Predicted effects of minibinder mutations against a Pseudomonas DUF3828 domain-containing protein

The target was a DUF3828 domain-containing protein from Pseudomonas, possibly one domain of it: MADASASAQQTTQSFYSWYLKRLSDDKVPLNDNPQQMQQYVTQSLIKSIDKQAKSEDGLDEDYFIKSQDYDDSWLTHIQVTETATKGASAQENVVLGTTQDNSQVLNVTLSKDKDGWKITGVEIVPTEQ

The starting design was a minibinder of 85 residues: MSEELIKKLFKVLIEYFFALQEEPKNPYLNAQIGKRVRKYIEEKYGEVFENLSREEKRQLRELVRKARREVNRRVRERARRRRRQ

Co-folded model of the target and the binder:
């Protein structure tokens, strides 16, 4: 699924498009599509998320969208902007959705290996409270 | 939300997360939880939680987190008791 020649930005765009589509089909990609997840996301990040999800406290929101739910507009409005690239590392701003009230803003980090760019981390960019 | 409503919602959320234990185990089921719990609450109360304020959404998220953790704790304790009997 992941294209080894794809840029970091293209990889992130493809990942969130696919991920949100799976969520809209009532699937949970880390559980239902683990092979495809490994094409987009580093194994070390998957292992870290798995440890947190299976801990006593667990996760209380989805790691990749940083939310307990998603908005339908996110499926068709994914904006990826590269904020830094240095060698085999990249940082990106990802905006899901189109409105201040229903959008999610994320900082996504990636690294490149022999198989292409893969996501190494996701953090929320806080919005006005 | 009023204290009375919070107590009622917590009870319903506890019921939801116990019912979820009957489904195949899925420790990653997190992105659909918000919509699922709102639907479940609506079914139990006959109310629709549309147009929640930002603060009410935050309160509900915290209540969901608490209920999920409490159910997980009770399930672990029940498993420990069964192994000892």
């Amino acid at each position: 699924m992941a294209d080894a020649s794809a840029s970091a930005q293209q990889t992130t765009q493809s990942f969130y498009s696919w991920y949100l589509k799976r969520l809209s089909d009532d699937k949970v990609p880390l559980n239902d599509n683990p092979q495809q997840m490994q094409q987009y996301v580093t194994q070390s990040l998957i292992k870290s998320i798995d440890k947190q999800a299976k801990s006593e406290d667990g996760l209380d929101e989805d790691y990749f969208i940083k939310s307990q739910d998603y908005d339908d507009s996110w499926l068709t409005h994914i904006q990826v902007t590269e904020t830094a690239t240095k060698g085999a590392s990249a940082q990106e701003n990802v905006v899901l959705g189109t409105t201040q009230d229903n959008s999610q803003v994320l900082n996504v980090t990636l690294s490149k290996d022999k198989d292409g760019w893969k996501i190494t981390g996701v953090e929320i960019v806080p919005t006005e409270q | 939300m009023s204290e009375e409503l919070i107590k009622k919602l917590f009870k319903v959320l506890i019921e939801y997360f116990f019912a979820l234990q009957e489904e195949p185990k899925n420790p990653y089921l997190n992105a659909q939880i918000g919509k699922r719990v709102r639907k479940y609450i609506e079914e139990k109360y006959g109310e629709v939680f549309e147009n929640l304020s930002r603060e009410e959404k935050r309160q509900l998220r915290e209540l969901v987190r608490k209920a999920r953790r409490e159910v997980n704790r009770r399930v672990r304790e029940r498993a420990r008791r069964r192994r000892r009997q």

All structures and binding outcomes reported here were computed, and none was measured in an experiment.

The first variant combined two mutations in the starting design, which served as the first parent sequence: asparagine 30 to histidine and arginine 76 to glutamine. Once both were made, the binder was predicted to grip the target more loosely than the parent sequence did. Asn30, in the binder's second helix, had touched target Glu61 and Asp62; His30 touched Leu59 and Glu61. In the third helix, Arg76 had formed a salt bridge with target Glu56, whereas Gln76 only made contact with it. The loss of that charge pairing probably contributed, but the two mutations were not separated. A variant replaced the parent sequence only if it was predicted to bind better, so the starting design was kept.

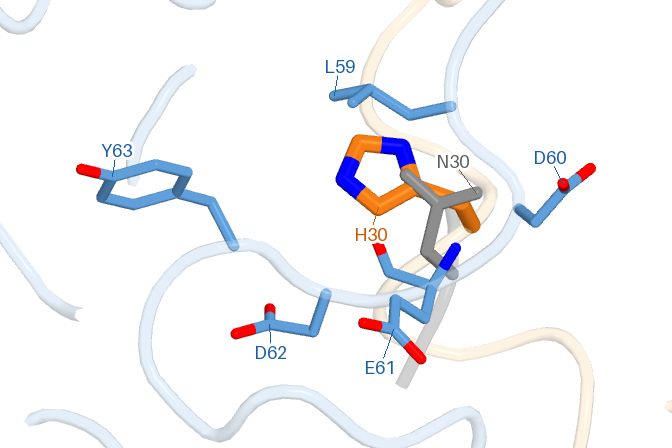
Close-up of asparagine 30 to histidine, with the old side chain in gray, the new one in orange and target residues, including Leu59, Glu61 and Asp62, in blue. In every panel, a dashed line is a polar contact in that particular model; only those that persist from model to model count as bonds in the text.

Grafting glycine 34 to tyrosine onto the parent sequence was predicted to leave its grip on the target about unchanged, and the mutation was not kept. Gly34, in the second helix, paired with target Gln68 backbone to backbone. Tyr34 kept that bond and laid its ring against Gln68 and Asp69. Elsewhere, Ile33 lost its own backbone bond to Gln68, and Arg38 lost its salt bridge with Asp69, while Lys35 gained one there. The new contacts may simply have offset the losses.

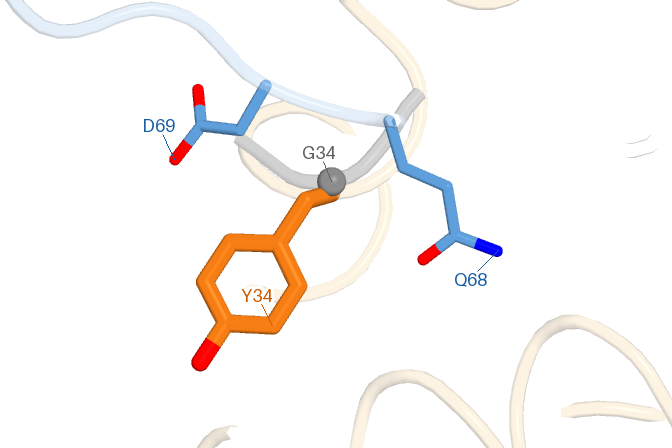
Close-up of glycine 34 to tyrosine beside target residues Gln68 and Asp69.

Versus the parent sequence, alanine 31 to valine was predicted to bind worse, and it was set aside. Ala31, in the second helix, had touched target Leu23 and Asp62; Val31 touched Asp62 and Tyr70. Nearby, Gln32 lost its side-chain hydrogen bond to the backbone of Lys27, and Asn26 lost contact with Asn31. Valine is bulkier than alanine, and the extra size may have disturbed these neighbors.

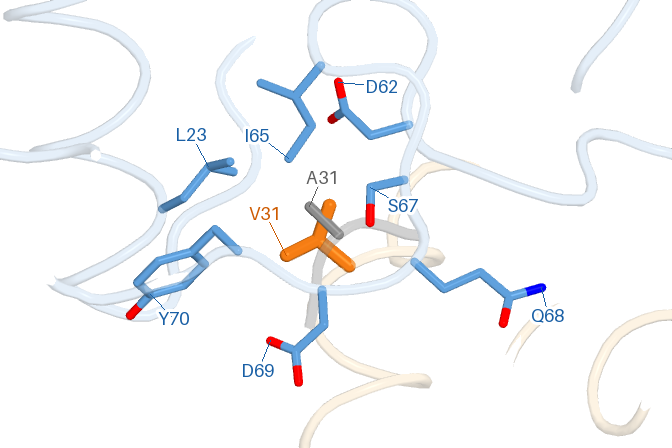
Close-up of alanine 31 to valine, with target residues including Leu23, Asp62 and Tyr70.

Once tyrosine 28 was changed to leucine, the binder was predicted to grip the target more loosely than the parent sequence did, so the tyrosine stayed. Tyr28, in the loop before the second helix, had lain against target Val28, Leu30, Asn31, Asp50 and Ala53, with a hydrogen bond to Asp50. Leu28 retained only Val28 and Leu30. Leucine is greasy but has neither an aromatic ring nor a hydroxyl, which probably explains the shortfall.

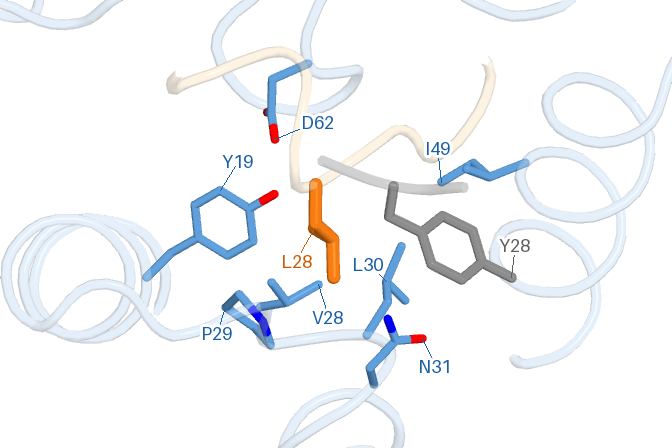
Close-up of tyrosine 28 to leucine, with target residues including Val28, Leu30 and Asn31.

Grafting glutamine 32 to leucine onto the parent sequence was predicted to leave its grip about the same, and the change was not carried forward. The Gln32 side chain, in the second helix, had hydrogen-bonded to the backbone of target Leu23 and Lys27. Leu32 gave up both bonds and instead touched Leu23 and Asp62. Nonpolar contact with Leu23 may have made up for the lost polar bonds.

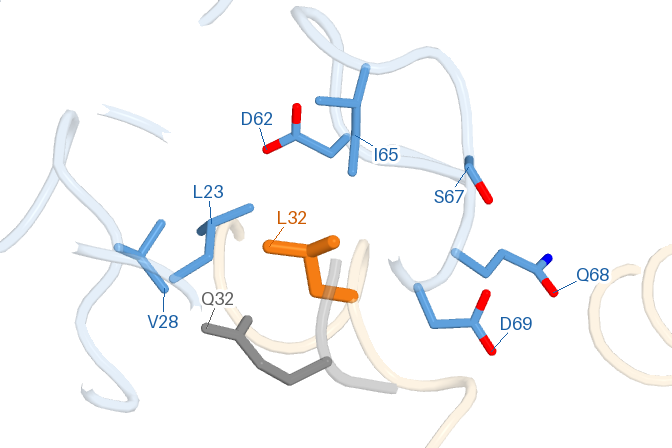
Close-up of glutamine 32 to leucine, with target residues including Leu23 and Asp62.

Versus the parent sequence, lysine 35 to methionine was predicted to bind worse, and it was rejected. Lys35, in the second helix, had formed a salt bridge with target Asp72. The model could not place Met35 with confidence. Methionine carries no charge, so the loss of that pairing is the likely reason.

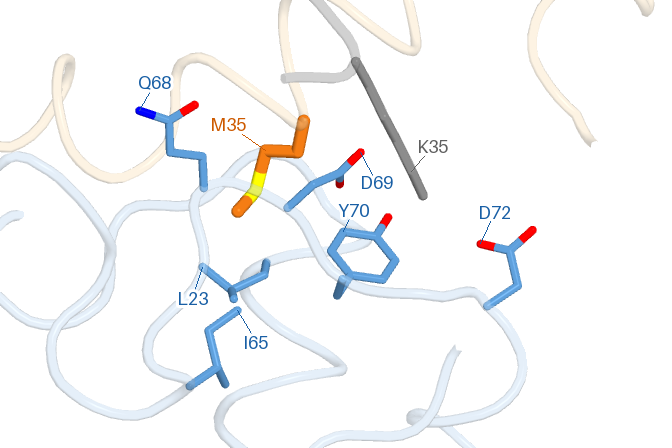
Close-up of lysine 35 to methionine, with target residues including Asp69, Tyr70 and Asp72.

Once tyrosine 28 was changed to alanine, the predicted grip was again looser than that of the parent sequence, which still carried the tyrosine. Of Tyr28's five contact residues on the target, Ala28 kept only Val28, and the hydrogen bond to Asp50 was gone. In the third helix, Arg61 lost its contacts with Gln68, and Arg76 lost its salt bridge with Glu56. Alanine is probably too small to fill the space left by the ring.

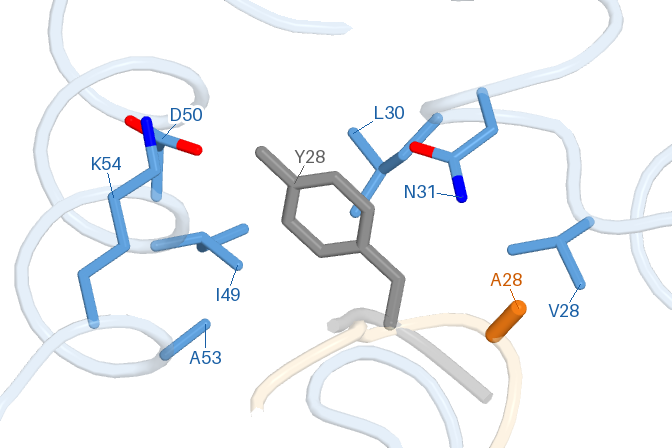
Close-up of tyrosine 28 to alanine, with target residues including Val28, Leu30, Asp50 and Ala53.

Grafting tyrosine 28 to isoleucine onto the parent sequence was predicted to loosen its grip on the target, and the mutation was dropped. Ile28 held no lasting contact with the target, and neighboring Pro27 lost its contact with Ala53. Asn30 gained contact with Leu59 and a side-chain hydrogen bond to the backbone of Glu61, evidently without compensating. As with leucine, nonpolar character alone did not appear to replace the tyrosine.

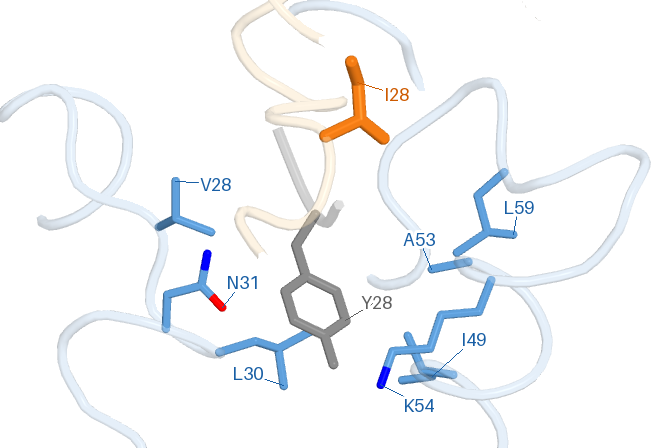
Close-up of tyrosine 28 to isoleucine, with target residues including Val28, Leu30 and Ala53.

Versus the parent sequence, isoleucine 33 to alanine was predicted to bind worse, and isoleucine was retained. Ile33, in the second helix, met target Gln68 through a backbone-to-backbone hydrogen bond. Ala33 could not be modeled with confidence. Since alanine can make the same kind of backbone bond, the contacts do not explain the result.

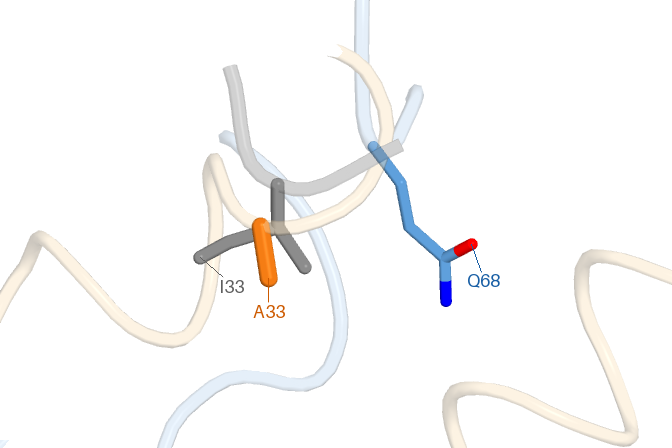
Close-up of isoleucine 33 to alanine beside target residue Gln68.

Once arginine 65 was changed to glutamate and arginine 68 to glutamine, the binder was predicted to grip the target far more loosely than the parent sequence did, and neither mutation was kept. Both positions lie in the third helix. Arg65 had paired with target Asp60 in a salt bridge, while Arg68 had only grazed Leu59. Neither new side chain was placed confidently. Glutamate near Asp60 would be expected to repel it, although this variant could not show how much each mutation mattered.

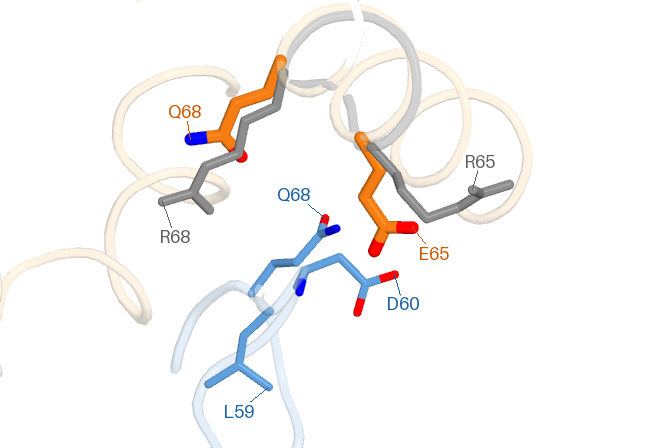
Close-up of arginine 65 to glutamate and arginine 68 to glutamine, the variant laid onto the earlier design's pose, with target residues Leu59, Asp60 and Gln68.

Grafting isoleucine 33 to glutamate together with arginine 61 to methionine onto the parent sequence was predicted to loosen its grip, and both were discarded. Glu33 lost the backbone bond to target Gln68 and kept no lasting contact. Arg61, in the third helix, had touched Gln68 and bonded to it through its own backbone; Met61 kept only the backbone bond. A new negative charge beside an acidic surface may have hurt, but the two effects were not separated.

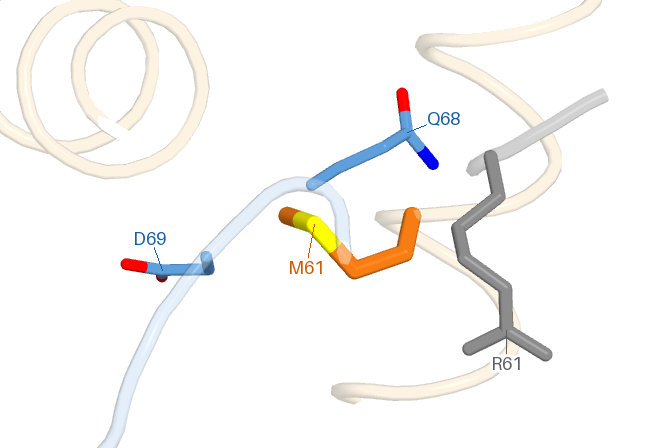
Close-up of arginine 61 to methionine, with target residues Gln68 and Asp69.

Versus the parent sequence, the pair glutamine 32 to tyrosine and isoleucine 33 to methionine was predicted to bind worse, and it was not adopted. Tyr32 exchanged Gln32's two hydrogen bonds for contact with target Leu23, Asp62, Gln68, Asp69 and Tyr70. Met33 kept the backbone bond to Gln68 and also touched that residue. The contacts thus became more numerous and do not explain the weaker prediction.

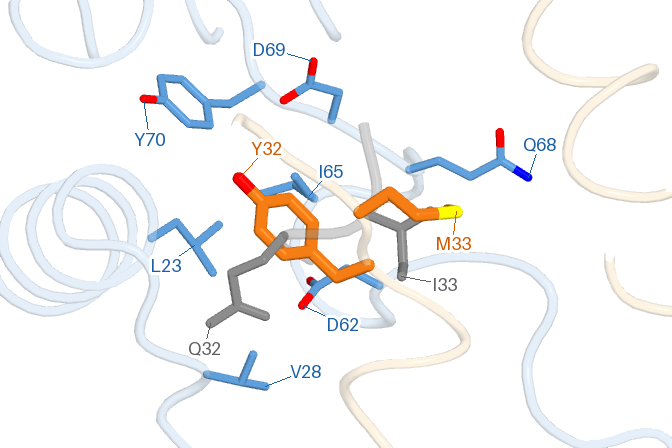
Close-up of glutamine 32 to tyrosine and isoleucine 33 to methionine, the old binder laid onto the new pose, with target residues including Leu23, Gln68 and Tyr70.

Once phenylalanine 18 was changed to tyrosine and asparagine 30 to isoleucine, the binder was predicted to grip the target far more tightly than the parent sequence did. Both mutations were carried forward in a new parent sequence. Residue 18, in the first helix, had no lasting target contact before or after. Asn30 had touched Glu61 and Asp62, while Ile30 reached Leu59, Asp60, Glu61 and Gln68. Nonpolar contact with Leu59 may have helped, though the pair was not tested apart.

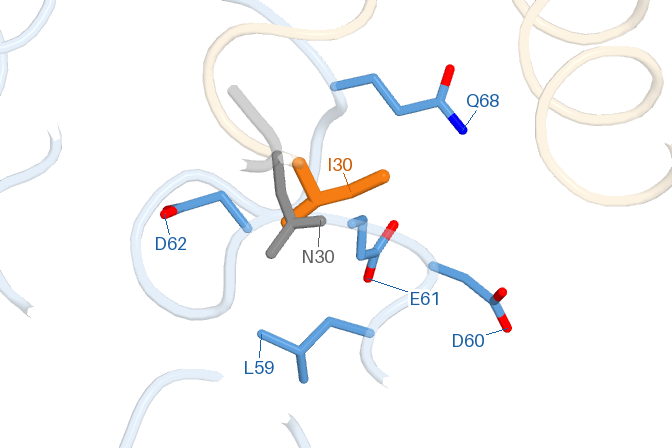
Close-up of asparagine 30 to isoleucine, with target residues including Leu59, Asp60, Glu61 and Gln68.

Grafting lysine 35 to proline onto this new parent sequence was predicted to loosen its grip greatly, and the lysine stayed. Lys35 now formed a salt bridge with target Asp26 and lay against Tyr70. Pro35 touched Asp69 and Tyr70 but carried no charge, and Ile33 lost its backbone bond to Gln68. Proline also tends to disrupt helices, a likely further cost.

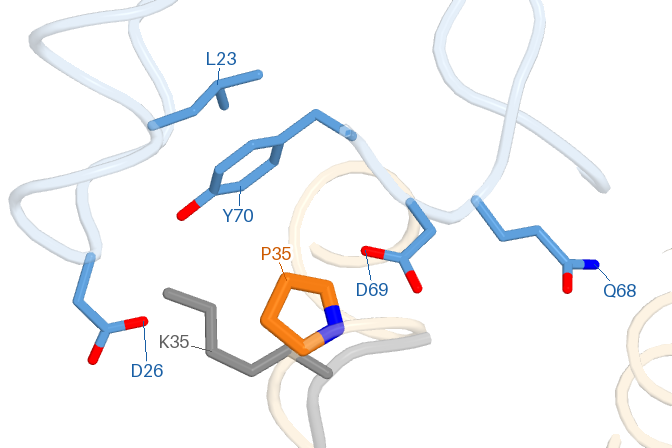
Close-up of lysine 35 to proline, with target residues including Asp26, Asp69 and Tyr70.

Versus the new parent sequence, alanine 31 to valine was predicted to bind far worse, and alanine was kept. Ala31 had touched only Asp62; Val31 touched Leu23, Asp62, Asp69 and Tyr70. However, Asn26 and Tyr28 both lost contact with target Asn31, and Gln32 lost its bond to the backbone of Leu23. As in the earlier background, the added bulk may have fitted poorly.

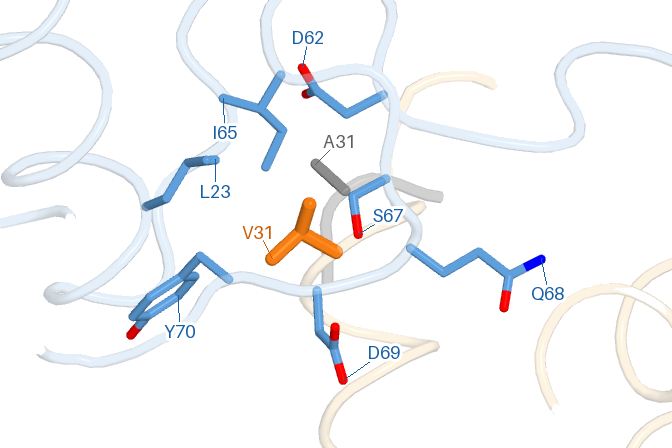
Close-up of alanine 31 to valine in the new parent sequence, with target residues including Leu23, Asp62, Asp69 and Tyr70.

Once arginine 65 alone was changed to glutamate, the binder was predicted to grip the target far more loosely than the parent sequence did, so arginine was retained. Arg65 had lain against target Asp60, and Glu65 could not be placed with confidence. Repulsion between like charges is the probable reason, and here no second mutation clouded the comparison.

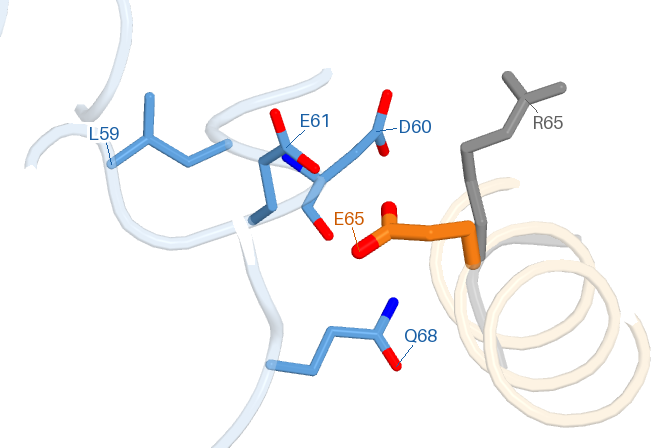
Close-up of arginine 65 to glutamate, the variant laid onto the earlier design's pose, with target residues including Leu59, Asp60 and Glu61.

Grafting arginine 68 to isoleucine onto the parent sequence was predicted to improve its grip on the target, and the mutation was carried forward. The Arg68 side chain had bonded to the backbone of target Asp57 and Leu59 and formed a salt bridge with Asp60. Ile68 gave these up and lay against Asp60 and Gln68. Tyr28 also gained contact with Leu59 while losing Asn31. The listed contacts do not clearly account for the gain.

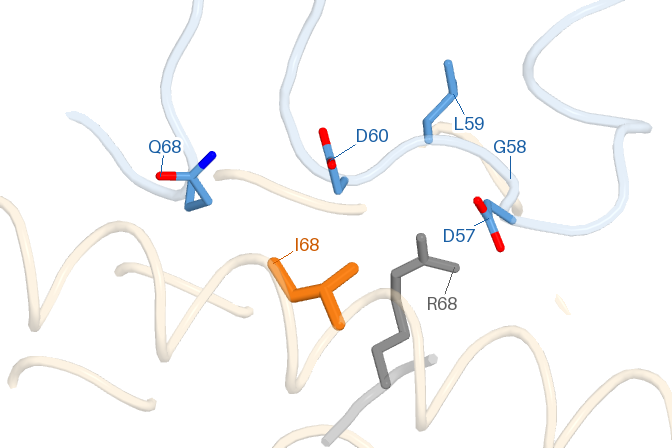
Close-up of arginine 68 to isoleucine, with target residues including Asp57, Leu59, Asp60 and Gln68.

The best design overall therefore carried tyrosine 18, isoleucine 30 and isoleucine 68, and was predicted to bind far better than the starting design: MSEELIKKLFKVLIEYFYALQEEPKNPYLIAQIGKRVRKYIEEKYGEVFENLSREEKRQLRELVRKAIREVNRRVRERARRRRRQ

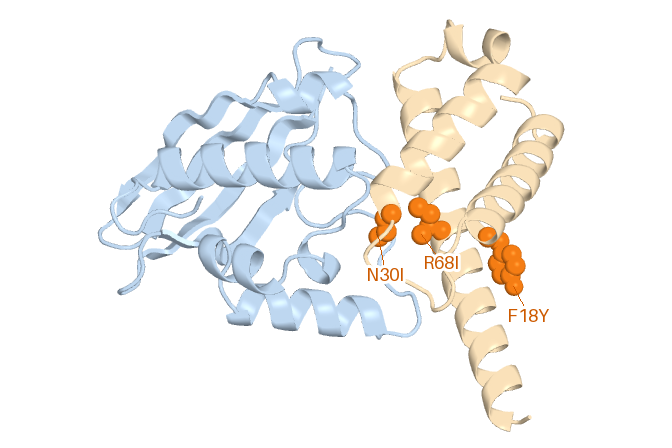
The whole final complex, with the target in pale blue, the binder in pale orange and the side chains that differ from the starting design as orange spheres.

Taken together, the predictions favored a binder that set a few well-chosen nonpolar and aromatic side chains among positive charges facing an acidic surface. Position 28 favored tyrosine, which in the final model touched target Val28, Leu30, Ala53 and Leu59 and hydrogen-bonded to Asp50; leucine, alanine and isoleucine were all predicted to be worse. Position 30 appeared to favor isoleucine near Leu59 and Glu61, although that mutation was tested only alongside the one at position 18. Position 31 favored small alanine over valine in both backgrounds.

Positive charge was favored at position 35, where lysine faced acidic residues and both methionine and proline were predicted to be worse, and at position 65, where arginine faced Asp60 and Glu61 and glutamate was strongly disfavored. Arginine was not best everywhere, however, since isoleucine was preferred at position 68. Isoleucine was also the safest choice at position 33, for reasons the contacts left unclear. Positions 32 and 34 were more tolerant: leucine at 32 and tyrosine at 34 changed little. The predictions advised against negative charge facing the target's acidic residues, loss of the tyrosine at 28, and extra bulk at 31. They also cautioned against counting contacts alone, because some variants gained contacts and were still predicted to bind worse.